# Minibinder substitutions against an Apea-like HEPN domain protein

The target is an Apea-like HEPN domain-containing protein from Pseudomonadota, possibly one domain of the full protein.

Target sequence: MVTFSNFRTLDPETADLAHELVENAGRQRSSFMSFISLWMGFNGWMESVTGADHDAAMITAIAENRRATDAYERLMHDDDFQRRVLAFSQLWPVLNVRDVRQKLGRDAFWAQERDELFDRCRREGVKMQPLGWTQGDVPTWPQLLRVIYCVRCNLFHGAKSPQHGRDRDLVRRSDRILRLFIERSGCFEWTD

Starting binder sequence: MRRRRLSSRKRIGYLALEYILDKHPDLDLTEAEIEEMIEAAKGFGFDEEEIKYYEKRLRKFLKD

Here is the predicted structure of the unmutated complex.
């Protein structure tokens, strides 16, 4: 159950910190450090409004929330936001790096071309986001949110992989899109 | 110990670094990544003693 008023009404100190983390993200030169700060602020908001005690439960609750979905859909009517989300989706699907290493071994990223790697990952049940992604589709809110979370889970893994440039680009785009969502939806100010 | 008198900026720096260490127990860092994190820590206002402490912790995750 999502209760948006919890963020400011029941836990104002957490709300102040979340705002400070989002503001501080804009001051970082590194996309990695910006995204970490931004995610920490967003995660604090999700924890407050969902009452969930771990990230997967928070993500599920927000991905399935009607108001968050409606806010995303309104933003997708803005040409700039839509263009950024569509460009980001050209890099999808995103493999869960830890799961690749666990199921296929540390050498998997070097052993074959990207298409063959994806085929192996599908056969072995390696986690990836979005599930069943088709290039050219319009991303949904649950797909976008789960991909951004997958990018967060992949931080500081596989810096020497052949995927390094793509991984840097994924972080940069996740940071920008999540920031725009927070700022333009006004989700930290939502009430019930 | 200086936590009791931290500036807002330094407090955020401690939170970010502890978040990384807590949420990523299987970190796989390169030398370049450690250097970037140390430069970020300087930007948060960490002094030389604090930087040495966090570098020591980060180097436990350095990949051979």
């Amino acid at each position: 159950m999502v209760t948006f008023s919890n963020f400011r009404t029941l836990d104002p100190e957490t709300a102040d910190l979340a705002h400070e983390l989002v503001e501080n993200a804009g001051r970082q030169r590194s996309s990695f450090m910006s995204f970490i700060s931004l995610w920490m602020g967003f995660n604090g908001w999700m924890e407050s409004v969902t009452g969930a005690d771990h990230d997967a439960a928070m993500i599920t609750a927000i991905a399935e929330n009607r108001r968050a979905t409606d806010a995303y859909e309104r933003l997708m009517h803005d040409d700039d936001f839509q263009r950024r989300v569509l460009a980001f989706s050209q890099l999808w699907p995103v493999l869960n790096v830890r799961d690749v290493r666990q199921k296929l071994g540390r050498d998997a990223f070097w052993a074959q071309e990207r298409d063959e790697l994806f085929d192996r990952c599908r056969r072995e049940g390696v986690k990836m986001q979005p599930l069943g992604w088709t290039q050219g589709d319009v991303p949904t809110w649950p797909q976008l949110l789960r991909v951004i979370y997958c990018v967060r889970c992949n931080l500081f893994h596989g810096a020497k992989s052949p995927q390094h440039g793509r991984d840097r680009d994924l972080v940069r785009r996740s940071d920008r899109i999540l920031r725009l969502f927070i700022e333009r939806s006004g989700c930290f100010e939502w009430t019930d | 110990m200086r936590r009791r008198r931290l500036s807002s900026r330094k407090r955020i720096g401690y939170l970010a670094l502890e978040y990384i260490l807590d949420k990523h127990p299987d970190l796989d860092l390169t030398e370049a990544e450690i250097e970037e994190m140390i430069e970020a820590a300087k930007g948060f206002g960490f002094d030389e003693e604090e930087i040495k402490y966090y570098e020591k912790r980060l180097r436990k995750f350095l990949k051979d």

All structures and binding effects described here are inferred by computation, not observed in experiments.

## The first helix and the connecting loop

The first mutant changes binder Arg11 to Met and Ala16 to Arg, both in helix 1. Arg11 forms a salt bridge with target Glu20, while Ala16 just grazes target Met33 and Met40. The pair is inferior by the score, and the starting sequence remains the working design. The mutant has no reliable bound structure. Losing the salt bridge or placing a long, charged side chain among methionines could each be costly, but their effects cannot be separated.

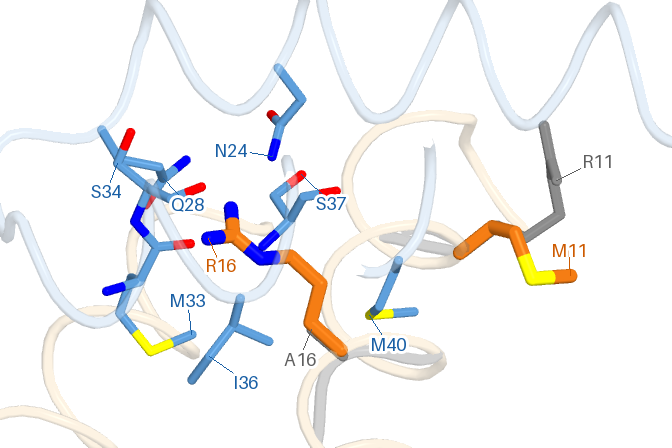
Arg11 to Met and Ala16 to Arg, overlaid on the earlier pose near target Asn24, Met33, Ile36 and Met40, with old side chains gray, new ones orange and target residues blue. Here and below, any dashes link polar atoms that lie close in one sampled model; the description keeps to bonds found in a majority of the models.

In the loop between the binder's helices, Leu27 rests against target Phe156. Changing Leu27 to Arg is predicted to diminish binding, and the leucine stays. The calculation cannot place this mutant with confidence. A charged side chain is probably a poor replacement for a compact hydrocarbon against this ring.

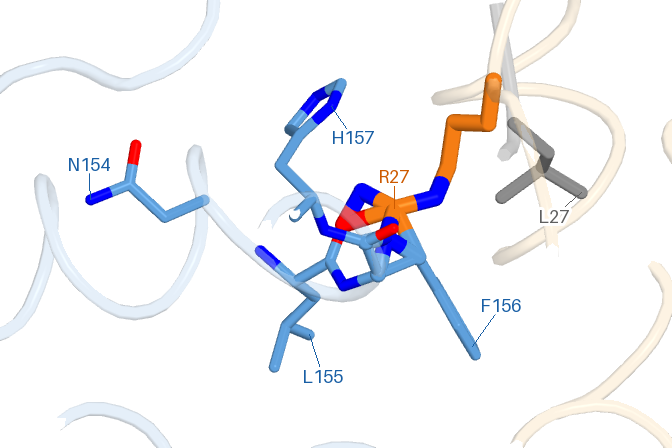
Leu27 to Arg, with target Leu155, Phe156 and His157.

Binder Ile12, in helix 1, lies against target Glu20 and Asn24. The Ile12 to Leu mutant comes out behind in the prediction and is set aside. Its bound position is uncertain. Since the two residues share their size and nonpolar character, the branching of isoleucine close to the backbone may matter here.

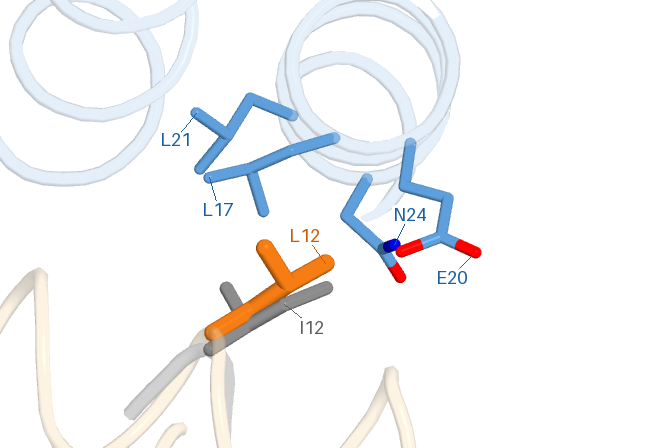
Ile12 to Leu, with target Leu17, Glu20, Leu21 and Asn24.

## The second helix

The next substitution is binder Glu33 to Met, at a helix 2 position that leans on target Phe156. It is favored by the calculation and enters the working design. The methionine touches the same ring, while binder Ile12 gains contact with target Leu21 and binder Thr30 loses contact with target Lys160. A flexible, nonpolar side chain plausibly suits the aromatic surface better than a carboxylate, which is costly to shield from water.

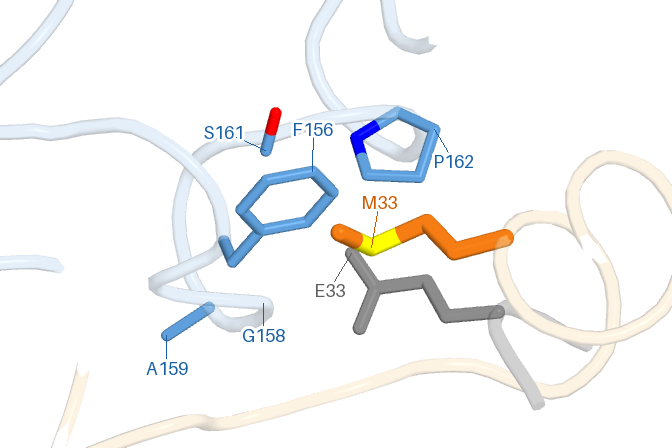
Glu33 to Met, with target Phe156, Gly158 and Ala159.

Binder Glu39, farther along helix 2, has no lasting contact with the target. Shortening Glu39 to Asp is predicted to boost binding, and this substitution is also carried forward. Asp39 forms a salt bridge with target Arg29. Elsewhere, binder Asp28 gains contact with target Ala159, and binder Tyr19 loses its hydrogen bond to target Arg152. With the charge unchanged, the likely benefit is a carboxylate better placed to meet Arg29.

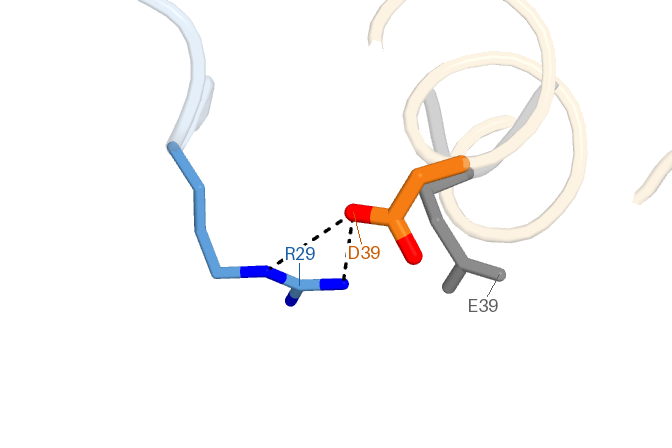
Glu39 to Asp, with target Arg29.

## Across both helices and the loop

Binder Tyr19, in helix 1, now sits against target Ile36 and Met40. Removing its hydroxyl, Tyr19 to Phe, gives a mutant that is inferior by the score, so tyrosine is retained. Phenylalanine keeps these contacts and adds target Phe156, which leaves the result unexplained by packing. The hydroxyl's ability to reach target Arg152 may matter, although that hydrogen bond is already absent from the working design.

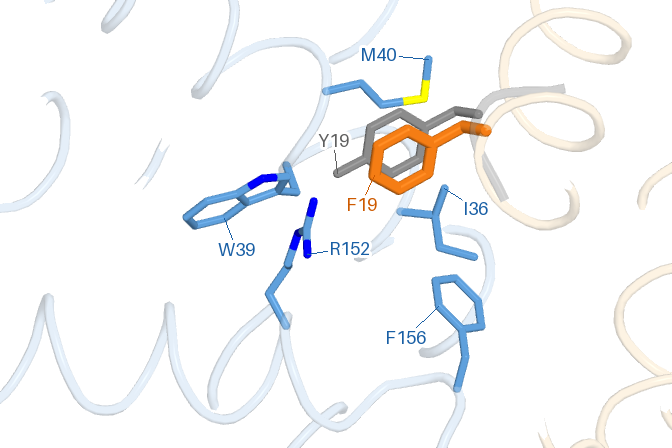
Tyr19 to Phe, with target Ile36, Met40, Arg152 and Phe156.

In helix 2, binder Glu36 lies against target Ser30, hydrogen-bonds to it and forms a salt bridge with target Arg168. The substitution Glu36 to Pro is strongly disfavored by the calculation and is dropped. No trustworthy complex emerges. Proline's side chain can make neither polar interaction, and its missing backbone NH may also disturb the helix.

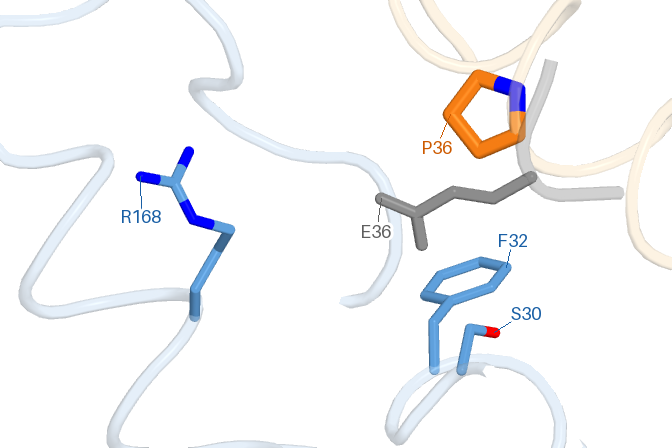
Glu36 to Pro, with target Ser30, Phe32 and Arg168.

Leu29, in the binder's loop, makes only glancing contact with target Phe156 and Ala159. Trimming Leu29 to Ala is predicted to diminish binding sharply, and the working design is unchanged. The mutant lacks a dependable binding mode. Such light contacts hardly account for so large an effect, so the leucine may instead help hold the binder's own loop in shape.

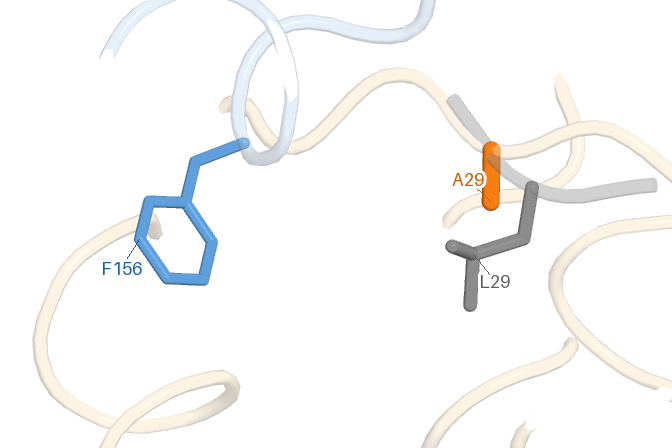
Leu29 to Ala, with target Phe156.

Another mutant changes binder Leu15 to Ile, where helix 1 meets target Leu17. It comes out about level in the prediction, and Leu15 is kept. The isoleucine only brushes target Leu17 and Met40. This site seems to tolerate either shape of aliphatic side chain.

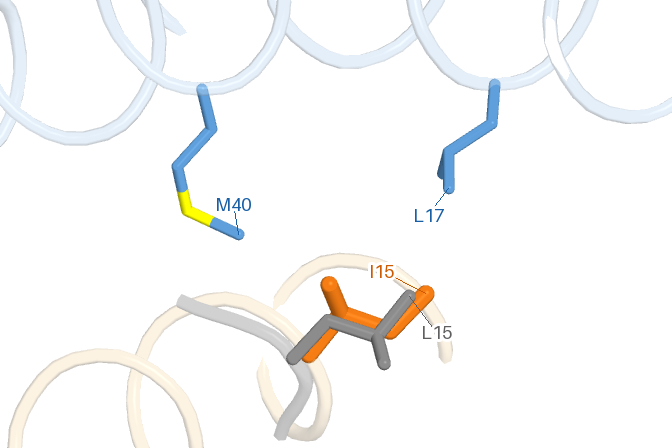
Leu15 to Ile, with target Leu17 and Met40.

Binder Asp39 to Ile replaces the helix 2 residue paired with target Arg29. The calculation disfavors it, and aspartate stays. Isoleucine finds no persistent partner on the target, and binder Asp28 loses its contact with target Ala159. Of Glu, Asp and Ile at this position, only Asp makes the salt bridge, which supports that pairing as the reason for its advantage.

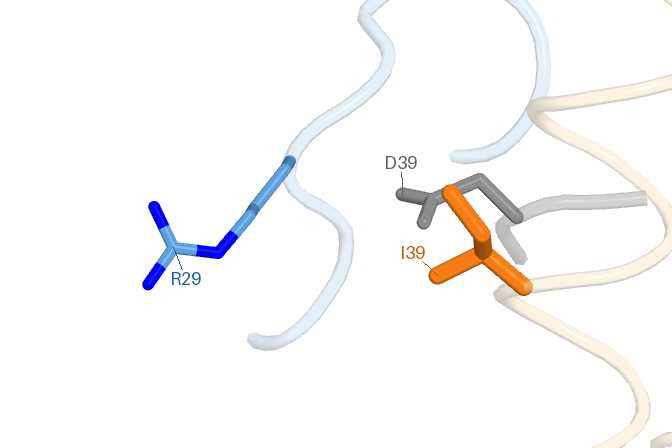
Asp39 to Ile, with target Arg29.

Binder Met33 to Ala and Glu36 to Ile come together in helix 2. Met33 by now only skims target Phe156, while Glu36 engages target Ser30 and Arg168. The double mutant falls far behind in the prediction and is discarded. Its placement on the target is unresolved. As with proline, removing the Glu36 carboxylate is a plausible cause, but the smaller residue at position 33 may contribute too.

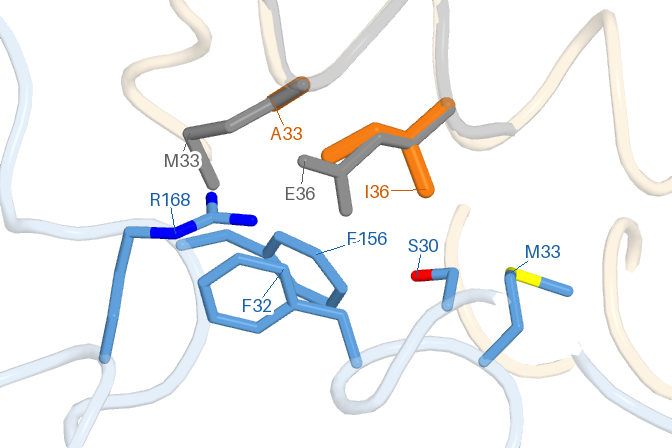
Glu36 to Ile and Met33 to Ala, overlaid on the earlier pose with target Ser30, Phe32, Met33, Phe156 and Arg168.

The next mutant combines binder Ile20 to Val in helix 1 with Met33 to Leu in helix 2. Ile20 nestles against target Met33, Ile36 and Phe156, and the binder's own Met33 lightly touches Phe156. The combination is far inferior by the score, so neither substitution is kept. Val20 retains target Ile36 and Phe156 but no longer reaches target Met33. Leu33 meets target Phe32 instead of Phe156, and binder Asp28 loses contact with target Ala159. The shorter valine may leave a nonpolar patch underfilled, though the effect cannot be assigned to either substitution alone.

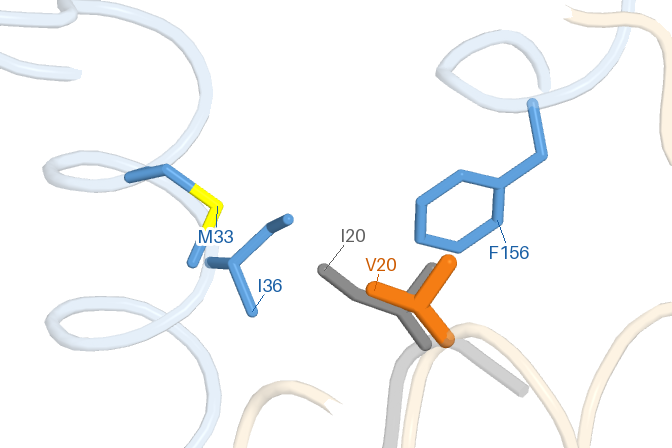
Ile20 to Val, with target Met33, Ile36 and Phe156.

## Helix 1 opposite the target's methionines

Binder Ala16 makes only faint contact with target Met33, Ile36 and Met40. Enlarging Ala16 to Ile is predicted to boost binding greatly, and the mutant becomes the working design. Ile16 fits against target Leu21, Ser37 and Met40, and binder Tyr19 regains its hydrogen bond to target Arg152. Among the losses are binder Ile20's contact with target Met33 and a backbone hydrogen bond between binder Asp26 and target His157. A likely unfavorable approach of binder Lys63 to target Arg106 also disappears. The simplest inference is that isoleucine fills a largely hydrophobic space that alanine leaves open.

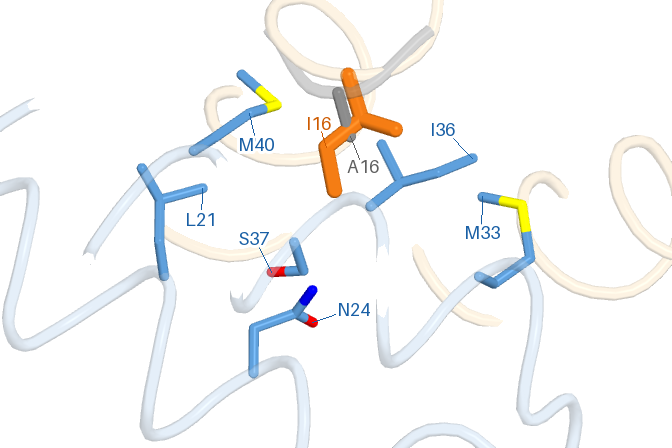
Ala16 to Ile, with target Leu21, Met33, Ile36, Ser37 and Met40.

At the same binder position, Ile16 to His exchanges the side chain touching target Leu21, Ser37 and Met40 for an imidazole ring. This mutant comes out far behind in the prediction, and Ile16 remains. Histidine hydrogen-bonds to the backbone of target Met33 and contacts target Met33, Ile36 and Ser37, but loses Leu21 and Met40. A flat, polar ring apparently suits this space poorly, even with a hydrogen bond in return.

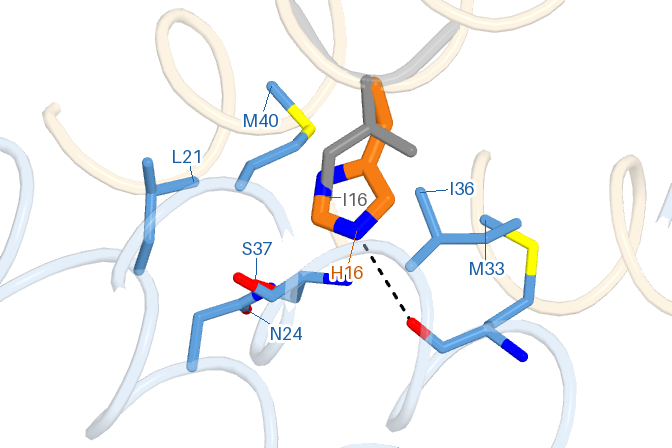
Ile16 to His, with target Leu21, Met33, Ile36, Ser37 and Met40.

## The loop and its flanking helices

Binder Asp28 to Glu, in the loop, is paired with Met37 to Ile, in helix 2. Asp28 forms a salt bridge with target Arg101, makes backbone-to-backbone hydrogen bonds with target Phe156 and Gly158, and touches target His157 and Ala159. Met37 lies against target Phe32 and Met33. The mutant is superior by the score, and both substitutions join the working design.

Glu28 gives up Ala159 but keeps the other interactions and adds a salt bridge with target Arg106. Ile37 has the same partners as the methionine. Binder Lys23, Thr30 and Glu36 gain contacts with target Phe156, Gly158 and Phe32 respectively, while binder His24 leaves Phe156. Glutamate's longer reach is a reasonable explanation, but neither substitution is tested alone.

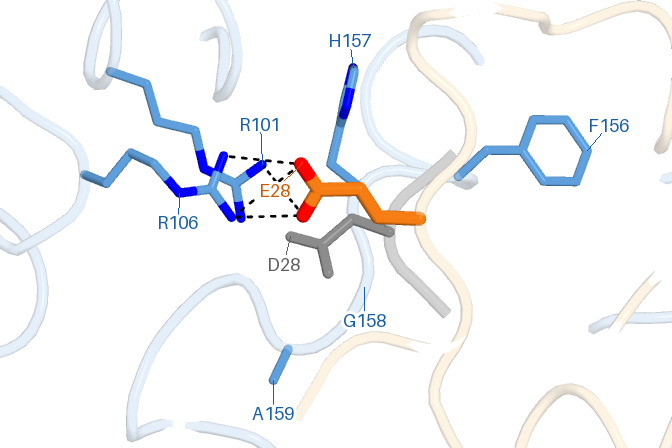
Asp28 to Glu, with target Arg101, Arg106, Phe156, His157 and Gly158.

Binder Ile16, still against target Leu21, Ser37 and Met40, is next changed to Met. Predicted binding is essentially unchanged, and isoleucine is retained. Met16 keeps target Ser37 and Met40 and trades Leu21 for target Met33 and Ile36, while binder Phe44 gains contact with target Asn24. Alongside the alanine and histidine results, this suggests that the site needs nonpolar bulk more than one exact shape.

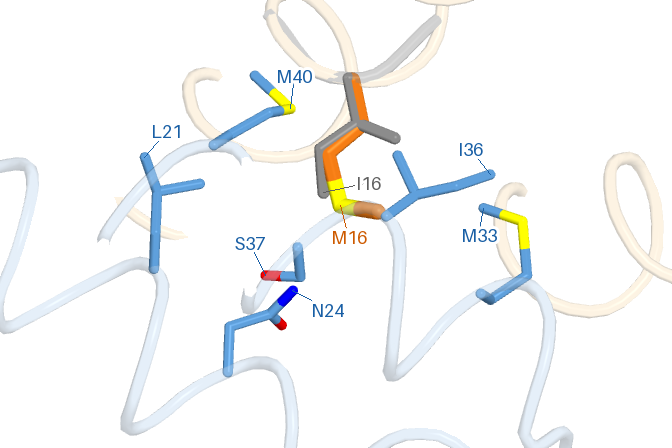
Ile16 to Met, with target Leu21, Met33, Ile36, Ser37 and Met40.

Binder Ala32, in helix 2, has no consistent contact with the target. The substitution Ala32 to Glu is neither favored nor disfavored by the calculation and is not adopted. Glu32 forms a salt bridge with target Arg168, but binder Glu36 loses its hydrogen bond to target Ser30 and its contact with target Phe32. The gain and the losses may roughly cancel.

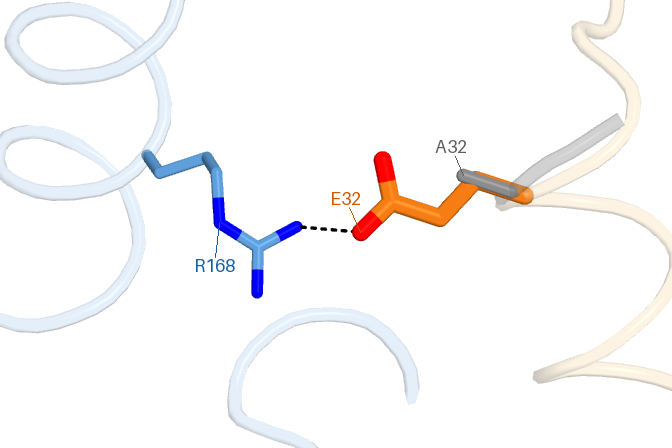
Ala32 to Glu, with target Arg168.

## What the target asks of a binder

The best design overall carries Ala16 to Ile, Asp28 to Glu, Glu33 to Met, Met37 to Ile and Glu39 to Asp. It is far superior to the starting design by the score, and its interface is predicted with confidence.

Final binder sequence: MRRRRLSSRKRIGYLILEYILDKHPDLELTEAMIEEIIDAAKGFGFDEEEIKYYEKRLRKFLKD

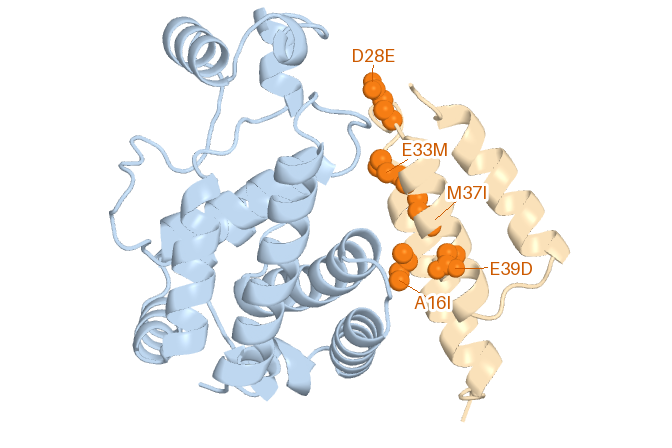
The whole final complex, with the target pale blue, the binder pale orange and the side chains that differ from the start as orange spheres.

The predictions favor a nonpolar face on helix 1. Binder position 16 does best with Ile or Met against target Ser37 and Met40. Around it, the calculation prefers Ile12 against target Glu20, Leu21 and Asn24, and Tyr19 within reach of target Arg152, while position 15 accepts Leu or Ile. Binder Ile20 and Leu27 cover target Phe156, and binder Met33 and Ile37 meet target Phe32, although the evidence for Ile20 and Ile37 comes from double mutants.

Around this core, the predictions favor acidic residues placed to meet the target's arginines. Binder Glu28 pairs with Arg101 and Arg106 while its backbone bonds to the target loop at Phe156 and Gly158. Binder Glu36 engages Ser30 and Arg168, and binder Asp39 pairs with Arg29. An extra salt bridge from position 32 brings no predicted gain.

The calculations argue against Ala or His at binder position 16, Arg at position 27, shrinking Leu29, and replacing the carboxylate at position 36 or 39. Even conservative substitutions such as Ile12 to Leu and Tyr19 to Phe are predicted to weaken binding, so a similar side chain cannot be assumed to fit as well.